# Designing a minibinder against a bacterial DUF3892 domain-containing protein

Our target was a bacterial DUF3892 domain-containing protein: MPDVQVTCINKLNRNSSHEGITHLGGAKWKWTRTEVIQSIEAKTNTFYTYVNGRRADVRVVQGANGKYLRTYADNVPNDNLLALPECP

The binder started as: SLERELREIFRILEKSGSMEEAKKALAERFPIYEDPAFRSALLGFQSGAISREEFRRRLRAALRRVRSQ

The predicted pose of the binder on its target:
């Protein structure tokens, strides 16, 4: 199961929260939020961030307005995805 | 043949200038594109998580699996 580093995101708006993240990506790839969620739930890929020397894993979170993605380290959520630059 | 299809998929990936071009070309021409194992392996390759040779092995296995069904 390929373990994929996420290095960029796209958001609906500059100030969007995690629920506004529309894409996750890297240098040569970009998947929609839906594609990433489907892969995580089907257990076909895992995704992580590496920020300030610390790994955090991407998880699916059930929000009031639907599923979204957020990173966790030691079962504690963090804002690593929001800290990433915009994908091209 | 399986090997011909494998070569054509690599050709498409190498010629495409963007993720969207590659996705469109593969999805329209190769039913294997909808296979979860293939999509996972392709992402692994494009992200650098797996090597070209590992991707080739996984693609070949997926093609064999689909053809045997």
């Amino acid at each position: 199961m390929p373990d994929v580093q996420v290095t960029c995101i796209n958001k609906l708006n500059r100030n969007s929260s995690h629920e506004g993240i529309t894409h996750l990506g890297g240098a040569k790839w970009k998947w929609t939020r839906t594609e990433v969620i489907q892969s995580i739930e089907a257990k076909t890929n895992t995704f992580y961030t590496y920020v300030n020397g610390r790994r955090a894993d991407v998880r699916v979170v059930q929000g009031a307005n639907g599923k979204y993605l957020r990173t966790y380290a030691d079962n504690v959520p963090n804002d690593n995805l929001l800290a990433l630059p915009e994908c091209p | 043949s399986l090997e011909r299809e494998l070569r054509e998929i690599f050709r498409i990936l190498e010629k495409s200038g963007s993720m969207e071009e590659a996705k469109k070309a593969l999805a329209e021409r190769f039913p294997i594109y909808e296979d979860p194992a293939f999509r996972s392996a392709l992402l692994g390759f494009q992200s650098g998580a797996i090597s070209r040779e590992e991707f080739r092995r996984r693609l070949r296995a997926a093609l064999r699996r689909v053809r045997s069904q």

Nothing was measured in a lab: every structure and outcome was a computer prediction.

## Gln46→Glu and Ser47→Leu

Let's begin in the binder's third helix, where Gln46 grazed target Lys28 and Trp29, and Ser47 rested against target Val4. Given Gln46→Glu and Ser47→Leu, the binder was expected to bind far worse. No reliable complex emerged. Leucine may have been too bulky, though either substitution could have been responsible. Only improvements were carried forward, so the starting design stayed.

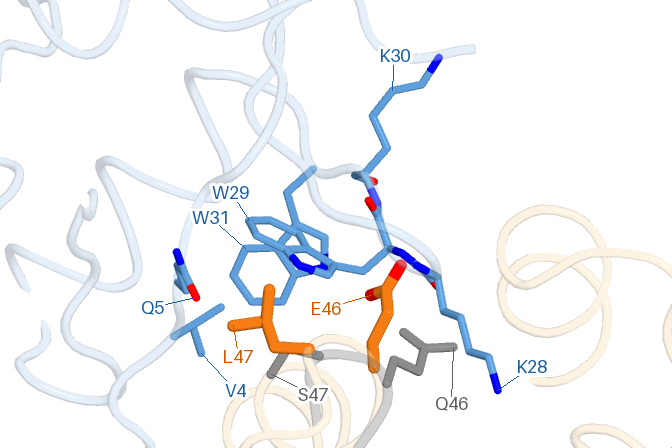
Gln46→Glu and Ser47→Leu on the earlier pose, with old side chains gray, new ones orange, and target residues, including Val4, Lys28 and Trp29, blue. These views use one predicted model apiece and draw its polar contacts as dashes; the description keeps to bonds found in a majority of the models.

## Leu43→Phe

Binder Leu43, on the same helix, nestled among the target's Val4, Trp29, Trp31 and Phe47. With the starting design as the baseline, Leu43→Phe sharply lowered predicted affinity. The binder could not be placed with confidence. You might expect a ring to suit such aromatic neighbors, but it probably did not fit between them.

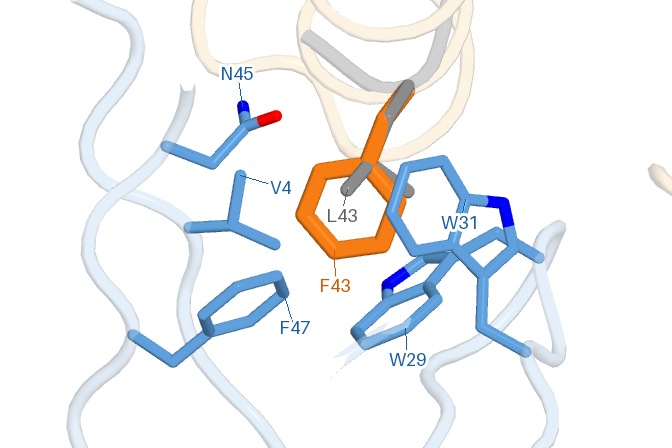
Leu43→Phe on the earlier pose, among target Val4, Trp29, Trp31 and Phe47.

## Ala49→Glu

In the loop after that helix, binder Ala49 brushed target Pro2 and Asp3. Relative to the starting design, Ala49→Glu seemed to strongly disfavor complex formation in the prediction. The pose became uncertain, perhaps because Asp3 repelled the added negative charge, or because space was short.

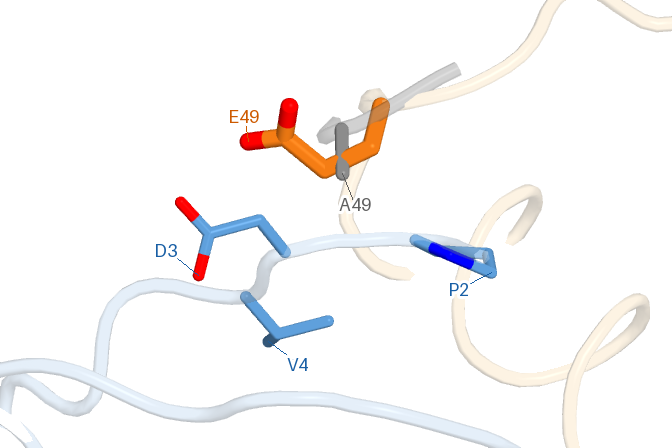
Ala49→Glu beside target Pro2, Asp3 and Val4.

## Ser40→Gly and Ser68→Ala

Binder Ser40, in the third helix, lay against target Thr44 and hydrogen-bonded to that residue's backbone and to target Asn45. Ser68, in the fourth helix, had no lasting contact. Given Ser40→Gly and Ser68→Ala, the binder was predicted to bind far better, and this became the best design so far.

Gly40 kept only a backbone hydrogen bond to Asn45, and Ala68 still had no steady partner. Notice that the design improved while losing hydrogen bonds. Removing the side chain may have let the helix settle closer, although neither substitution was tested alone.

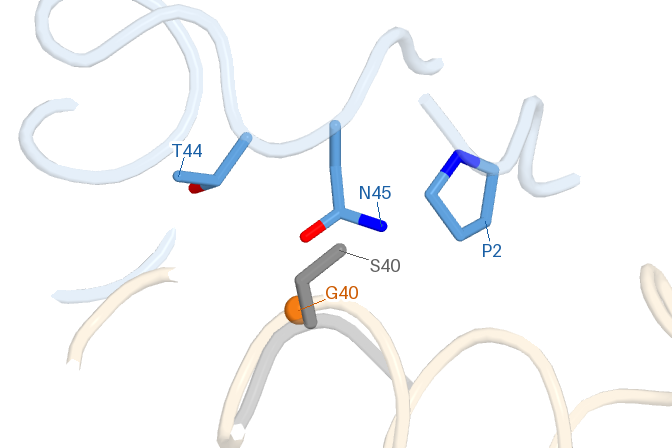
Ser40→Gly near target Pro2, Thr44 and Asn45.

## Pro36→Lys

Earlier in the third helix, binder Pro36 just reached target Thr44. Against the new best design, Pro36→Lys lowered predicted affinity. Lysine touched Thr44 just as lightly, while binder Ser47 lost its contact with target Trp29. Proline's rigidity may have helped position the helix.

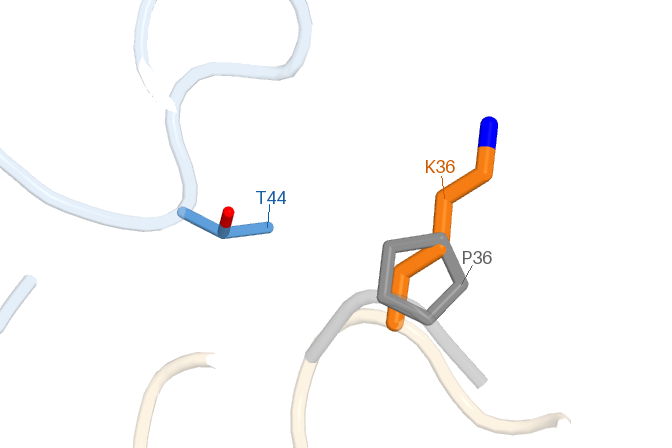
Pro36→Lys beside target Thr44.

## Arg39→Lys

Binder Arg39, in the third helix, originally formed a salt bridge with target Glu35, but by now only skimmed target Trp31. Relative to the best design so far, Arg39→Lys appeared to make the modelled complex much less favorable. Lysine kept both the charge and the faint touch, so the contacts did not explain the loss.

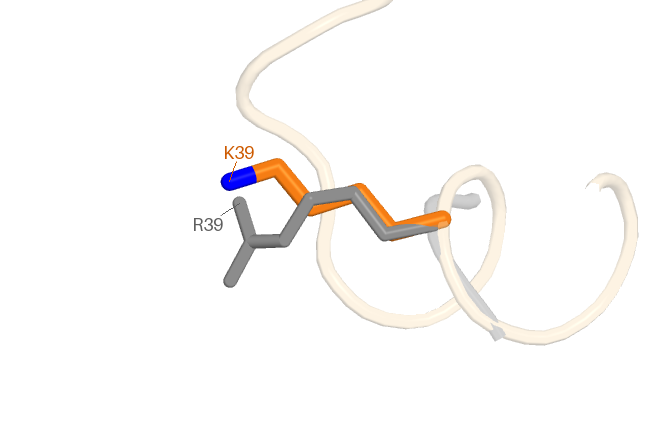
Arg39→Lys, with no target residue close enough to be drawn.

## Ala37→Lys

Nearby, binder Ala37 made glancing contact with target Thr44. With Ala37→Lys, the binder was expected to bind about as well as before, and alanine stayed. Lysine also only grazed Thr44, so its long side chain probably found room in solvent.

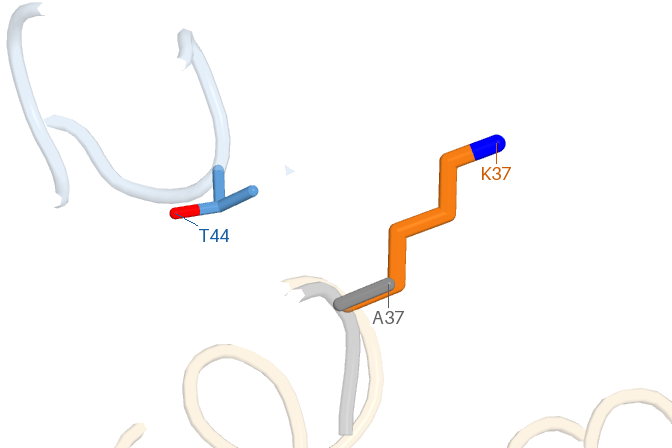
Ala37→Lys beside target Thr44.

## Met19→Arg

Now to the binder's second helix, where Met19 leaned on target Trp29. Taking the best design so far as the baseline, Met19→Arg greatly reduced computed affinity. Yet arginine still touched Trp29, reached target Lys28 and hydrogen-bonded to its backbone. The cost of holding a charge against a hydrophobic surface, near a lysine, may have outweighed those additions.

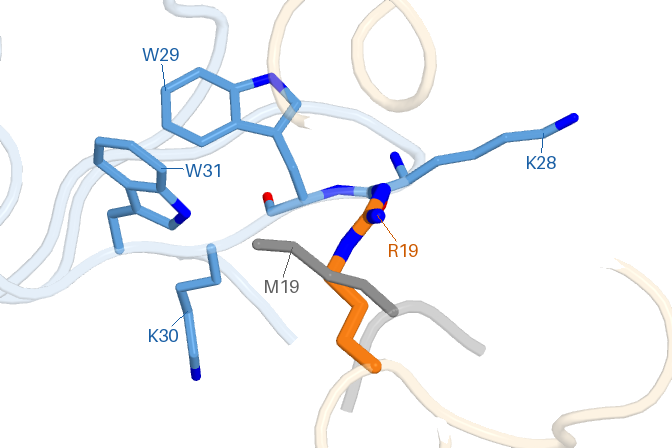
Met19→Arg near target Lys28, Trp29, Lys30 and Trp31.

## Lys23→Tyr and Leu43→Tyr

Binder Lys23, in the second helix, formed a salt bridge with target Glu35, while Leu43 occupied the target's hydrophobic patch. Compared with the best design so far, Lys23→Tyr with Leu43→Tyr was predicted to strongly disfavor the complex. No dependable pose remained. Recalling phenylalanine, we might suspect the ring at 43, but removing the salt bridge could also have mattered.

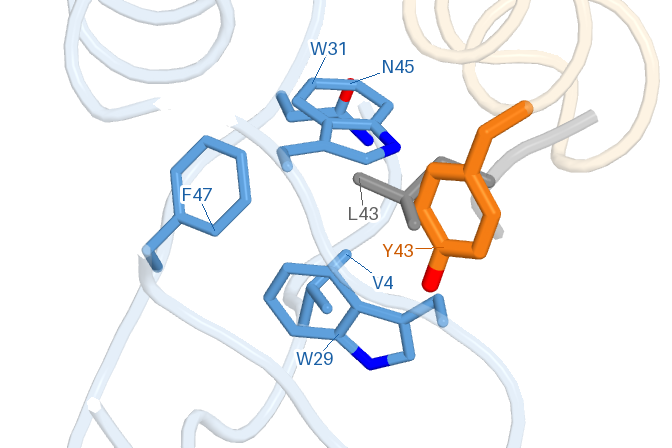
Leu43→Tyr among target Val4, Trp29, Trp31 and Phe47.

## Ala49→Tyr

Back in the loop, binder Ala49 by now sat against target Val4. Given Ala49→Tyr, the binder was expected to bind much more weakly. Its placement was unresolved. Both an acid and an aromatic had fared badly here, which suggested a limit on size.

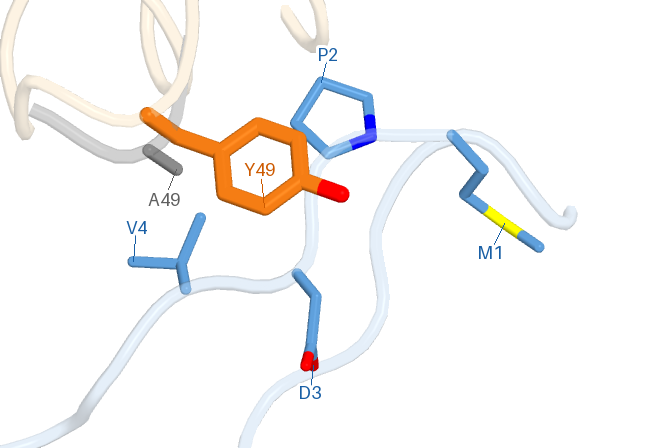
Ala49→Tyr near target Met1, Pro2, Asp3 and Val4.

## Leu43→Glu

Binder Leu43 still contacted target Val4, Trp29, Trp31 and Phe47. Against the best design so far, Leu43→Glu cut predicted affinity steeply. There was no trustworthy complex to inspect, but burying a carboxylate among nonpolar side chains would likely strip away its water with little in return.

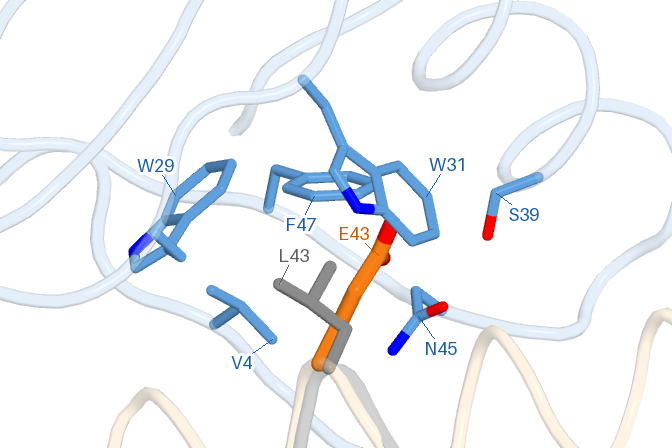
Leu43→Glu on the earlier pose, among target Val4, Trp29, Trp31 and Phe47.

## Arg39→Tyr and Gly40→Tyr

Binder Arg39 lightly touched target Trp31, and Gly40 made its backbone hydrogen bond to target Asn45. Relative to the best design so far, Arg39→Tyr with Gly40→Tyr seemed to work heavily against the modelled complex. The binder found no convincing position. Either ring, or both, may have held the helix off the target.

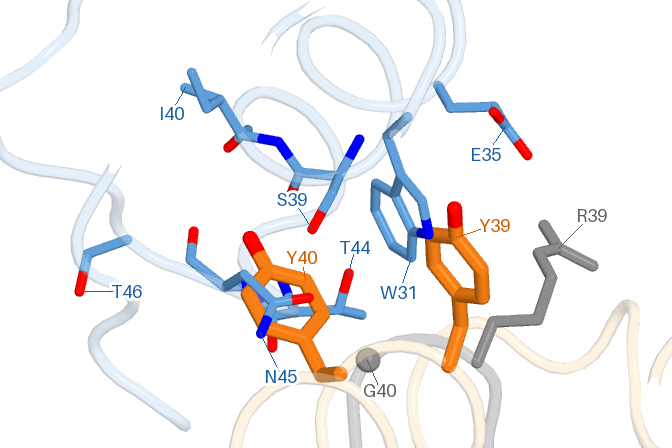
Arg39→Tyr and Gly40→Tyr on the earlier pose, near target Trp31, Glu35, Thr44 and Asn45.

## Leu43→Met and Arg58→Ala

Binder Leu43 filled the hydrophobic patch, and Arg58, in the fourth helix, lay against target Pro2. Given Leu43→Met and Arg58→Ala, the binder was predicted to bind far worse.

Methionine kept target Val4 and both tryptophans but traded Phe47 for Asn45. Ala58 no longer held Pro2, and binder Ser47 lost target Trp29. Any of these losses could have contributed.

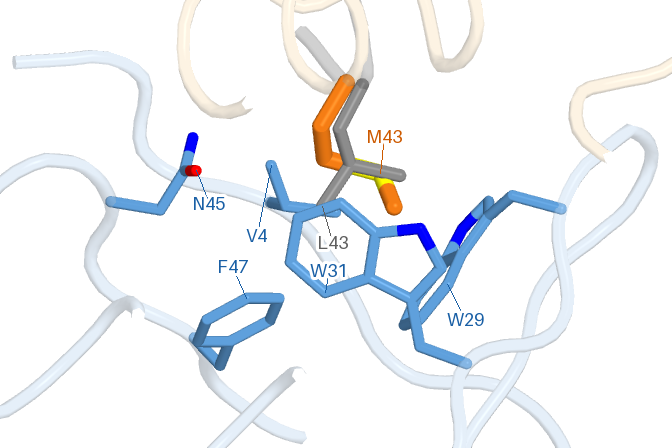
Leu43→Met near target Val4, Trp29, Trp31, Asn45 and Phe47.

## Leu43→Ser

This variant put serine where binder Leu43 met the target's valine and aromatic rings. With the best design so far as the baseline, Leu43→Ser greatly lowered expected affinity. No credible pose was found. Serine was probably too small and polar to cover the patch.

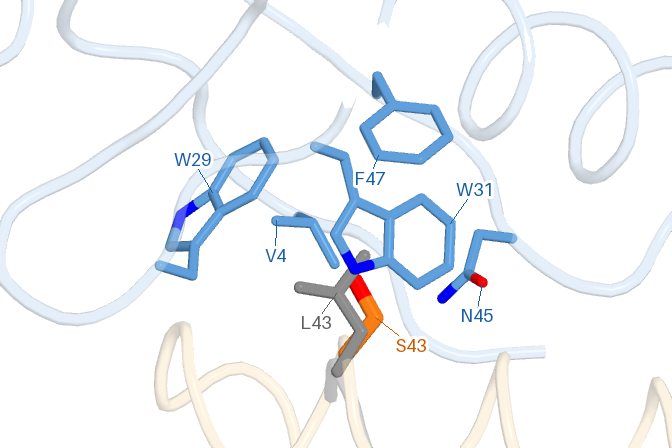
Leu43→Ser on the earlier pose, among target Val4, Trp29, Trp31 and Phe47.

## Met19→Arg and Gly40→Ala

Binder Met19 rested on target Trp29, and Gly40 hydrogen-bonded to target Asn45. Compared with the best design so far, Met19→Arg with Gly40→Ala appeared to strongly disfavor the computed complex.

The pose shifted. Arg19 contacted target Lys28 and Trp29, while Ala40 kept the backbone bond and pressed on target Thr44. Arginine alone had already been costly, so we could not tell what alanine contributed.

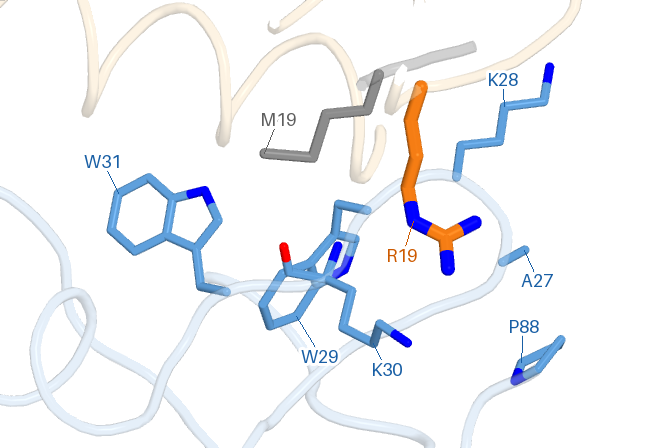
Met19→Arg near target Ala27, Lys28, Trp29, Trp31 and Pro88.

## Gly44→Phe

Binder Gly44, in the third helix, lay just within reach of target Pro2, Val4 and Asn45. Given Gly44→Phe, the binder was expected to bind far less well. The arrangement became uncertain. Glycine's faint contacts probably marked a narrow gap with no room for a ring.

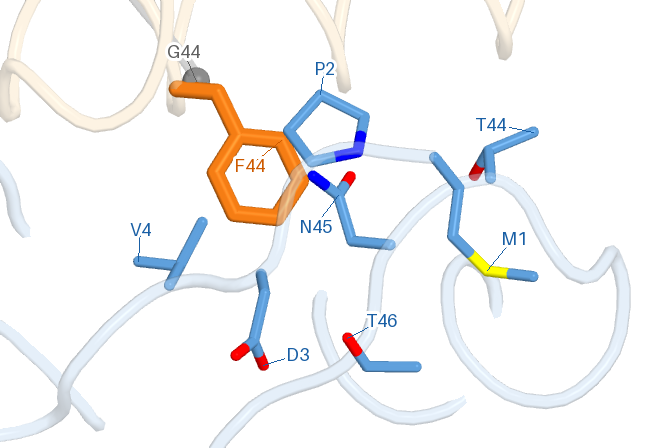
Gly44→Phe on the earlier pose, near target Pro2, Val4 and Asn45.

## Gly40→His and Leu43→Ile

Binder Gly40 held target Asn45 through a backbone bond, a helical turn from Leu43 in the hydrophobic patch. Against the best design so far, Gly40→His with Leu43→Ile sharply reduced predicted affinity. No reliable pose resulted. Histidine may have crowded the target, or isoleucine's branching near the backbone may have spoiled the fit.

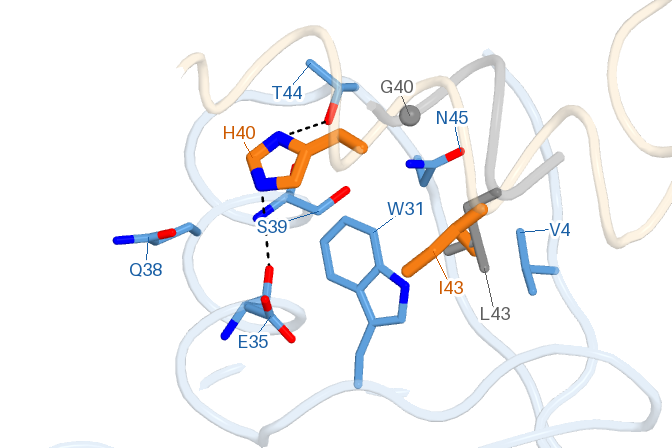
Gly40→His and Leu43→Ile near target Val4, Trp31, Thr44 and Asn45.

## Met19→Tyr

We return to binder Met19 and its contact with target Trp29. Relative to the best design so far, Met19→Tyr seemed to favor complex formation in the prediction, and it was carried forward.

Tyr19 lay against both target Trp29 and Trp31, and its backbone hydrogen-bonded to that of target Lys28, although binder Ser47 loosened from Trp29. An uncharged ring plausibly suited the tryptophans better than either methionine or arginine.

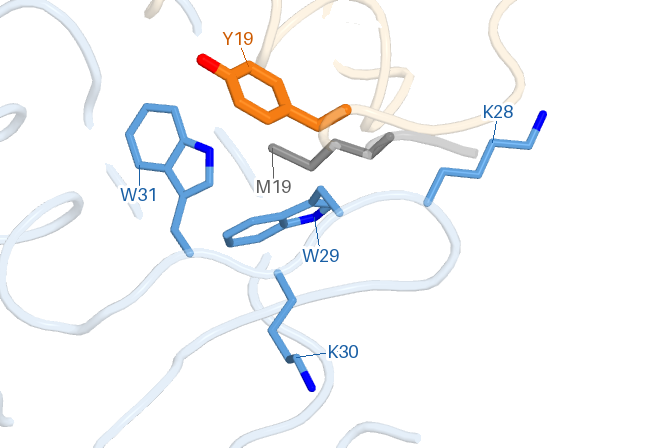
Met19→Tyr near target Lys28, Trp29, Lys30 and Trp31.

## Gln46→Phe and Ser47→Ala

In the third helix, binder Gln46 now only brushed target Lys28, and Ser47 grazed target Val4 and Trp29. Given Gln46→Phe and Ser47→Ala, the binder was predicted to bind better than the best design so far, and both were kept.

Phe46 settled against Lys28, and Ala47 against Val4 and Trp29. Binder Glu20 also gained contacts with target Trp29 and Lys30, including a hydrogen bond to the Lys30 backbone. Less polar side chains may have allowed a snugger fit, though the credit could not be divided.

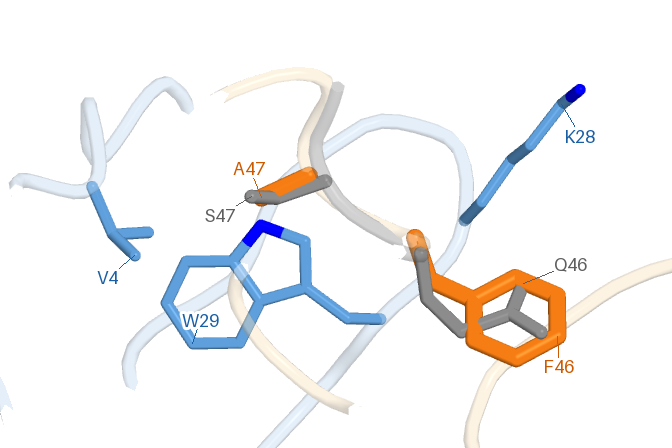
Gln46→Phe and Ser47→Ala near target Val4, Lys28 and Trp29.

## What this target wants from a binder

That variant was the best overall, with a confidently modelled interface and far better predicted binding than the start. It carried Met19→Tyr, Ser40→Gly, Gln46→Phe, Ser47→Ala and Ser68→Ala.

Its sequence was: SLERELREIFRILEKSGSYEEAKKALAERFPIYEDPAFRGALLGFFAGAISREEFRRRLRAALRRVRAQ

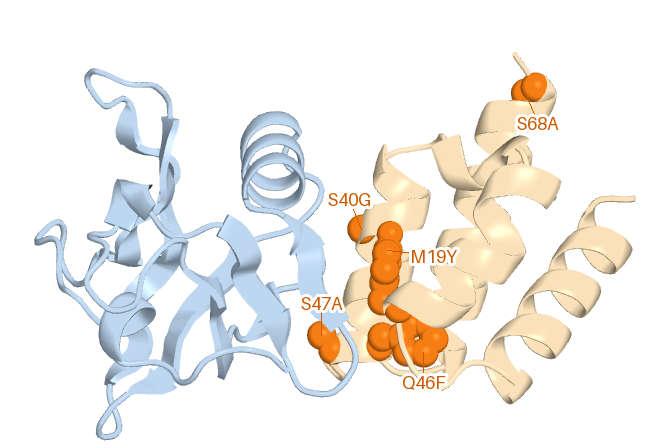
The final complex, with the target pale blue, the binder pale orange, and side chains that differ from the start as orange spheres.

So what should you take away? The predictions favored close, nonpolar coverage of the target's Val4, Trp29, Trp31 and Phe47. Binder Leu43 sat at the center, and every variant replacing it fared far worse, though only phenylalanine, glutamate and serine were tested alone. Around it, they favored tyrosine at binder position 19 against the tryptophans, and phenylalanine at 46 paired with alanine at 47. Binder Ser18 and Glu20 lined target residues 28 to 30, while binder Ile50 and Arg58 covered target Pro2.

Elsewhere on the binder, the predictions favored staying small, with glycine at 40 and 44 and alanine at 49, and keeping Pro36 and Arg39. They argued against arginine at 19, charge in the hydrophobic patch, and bulk where the binder already ran close to the target.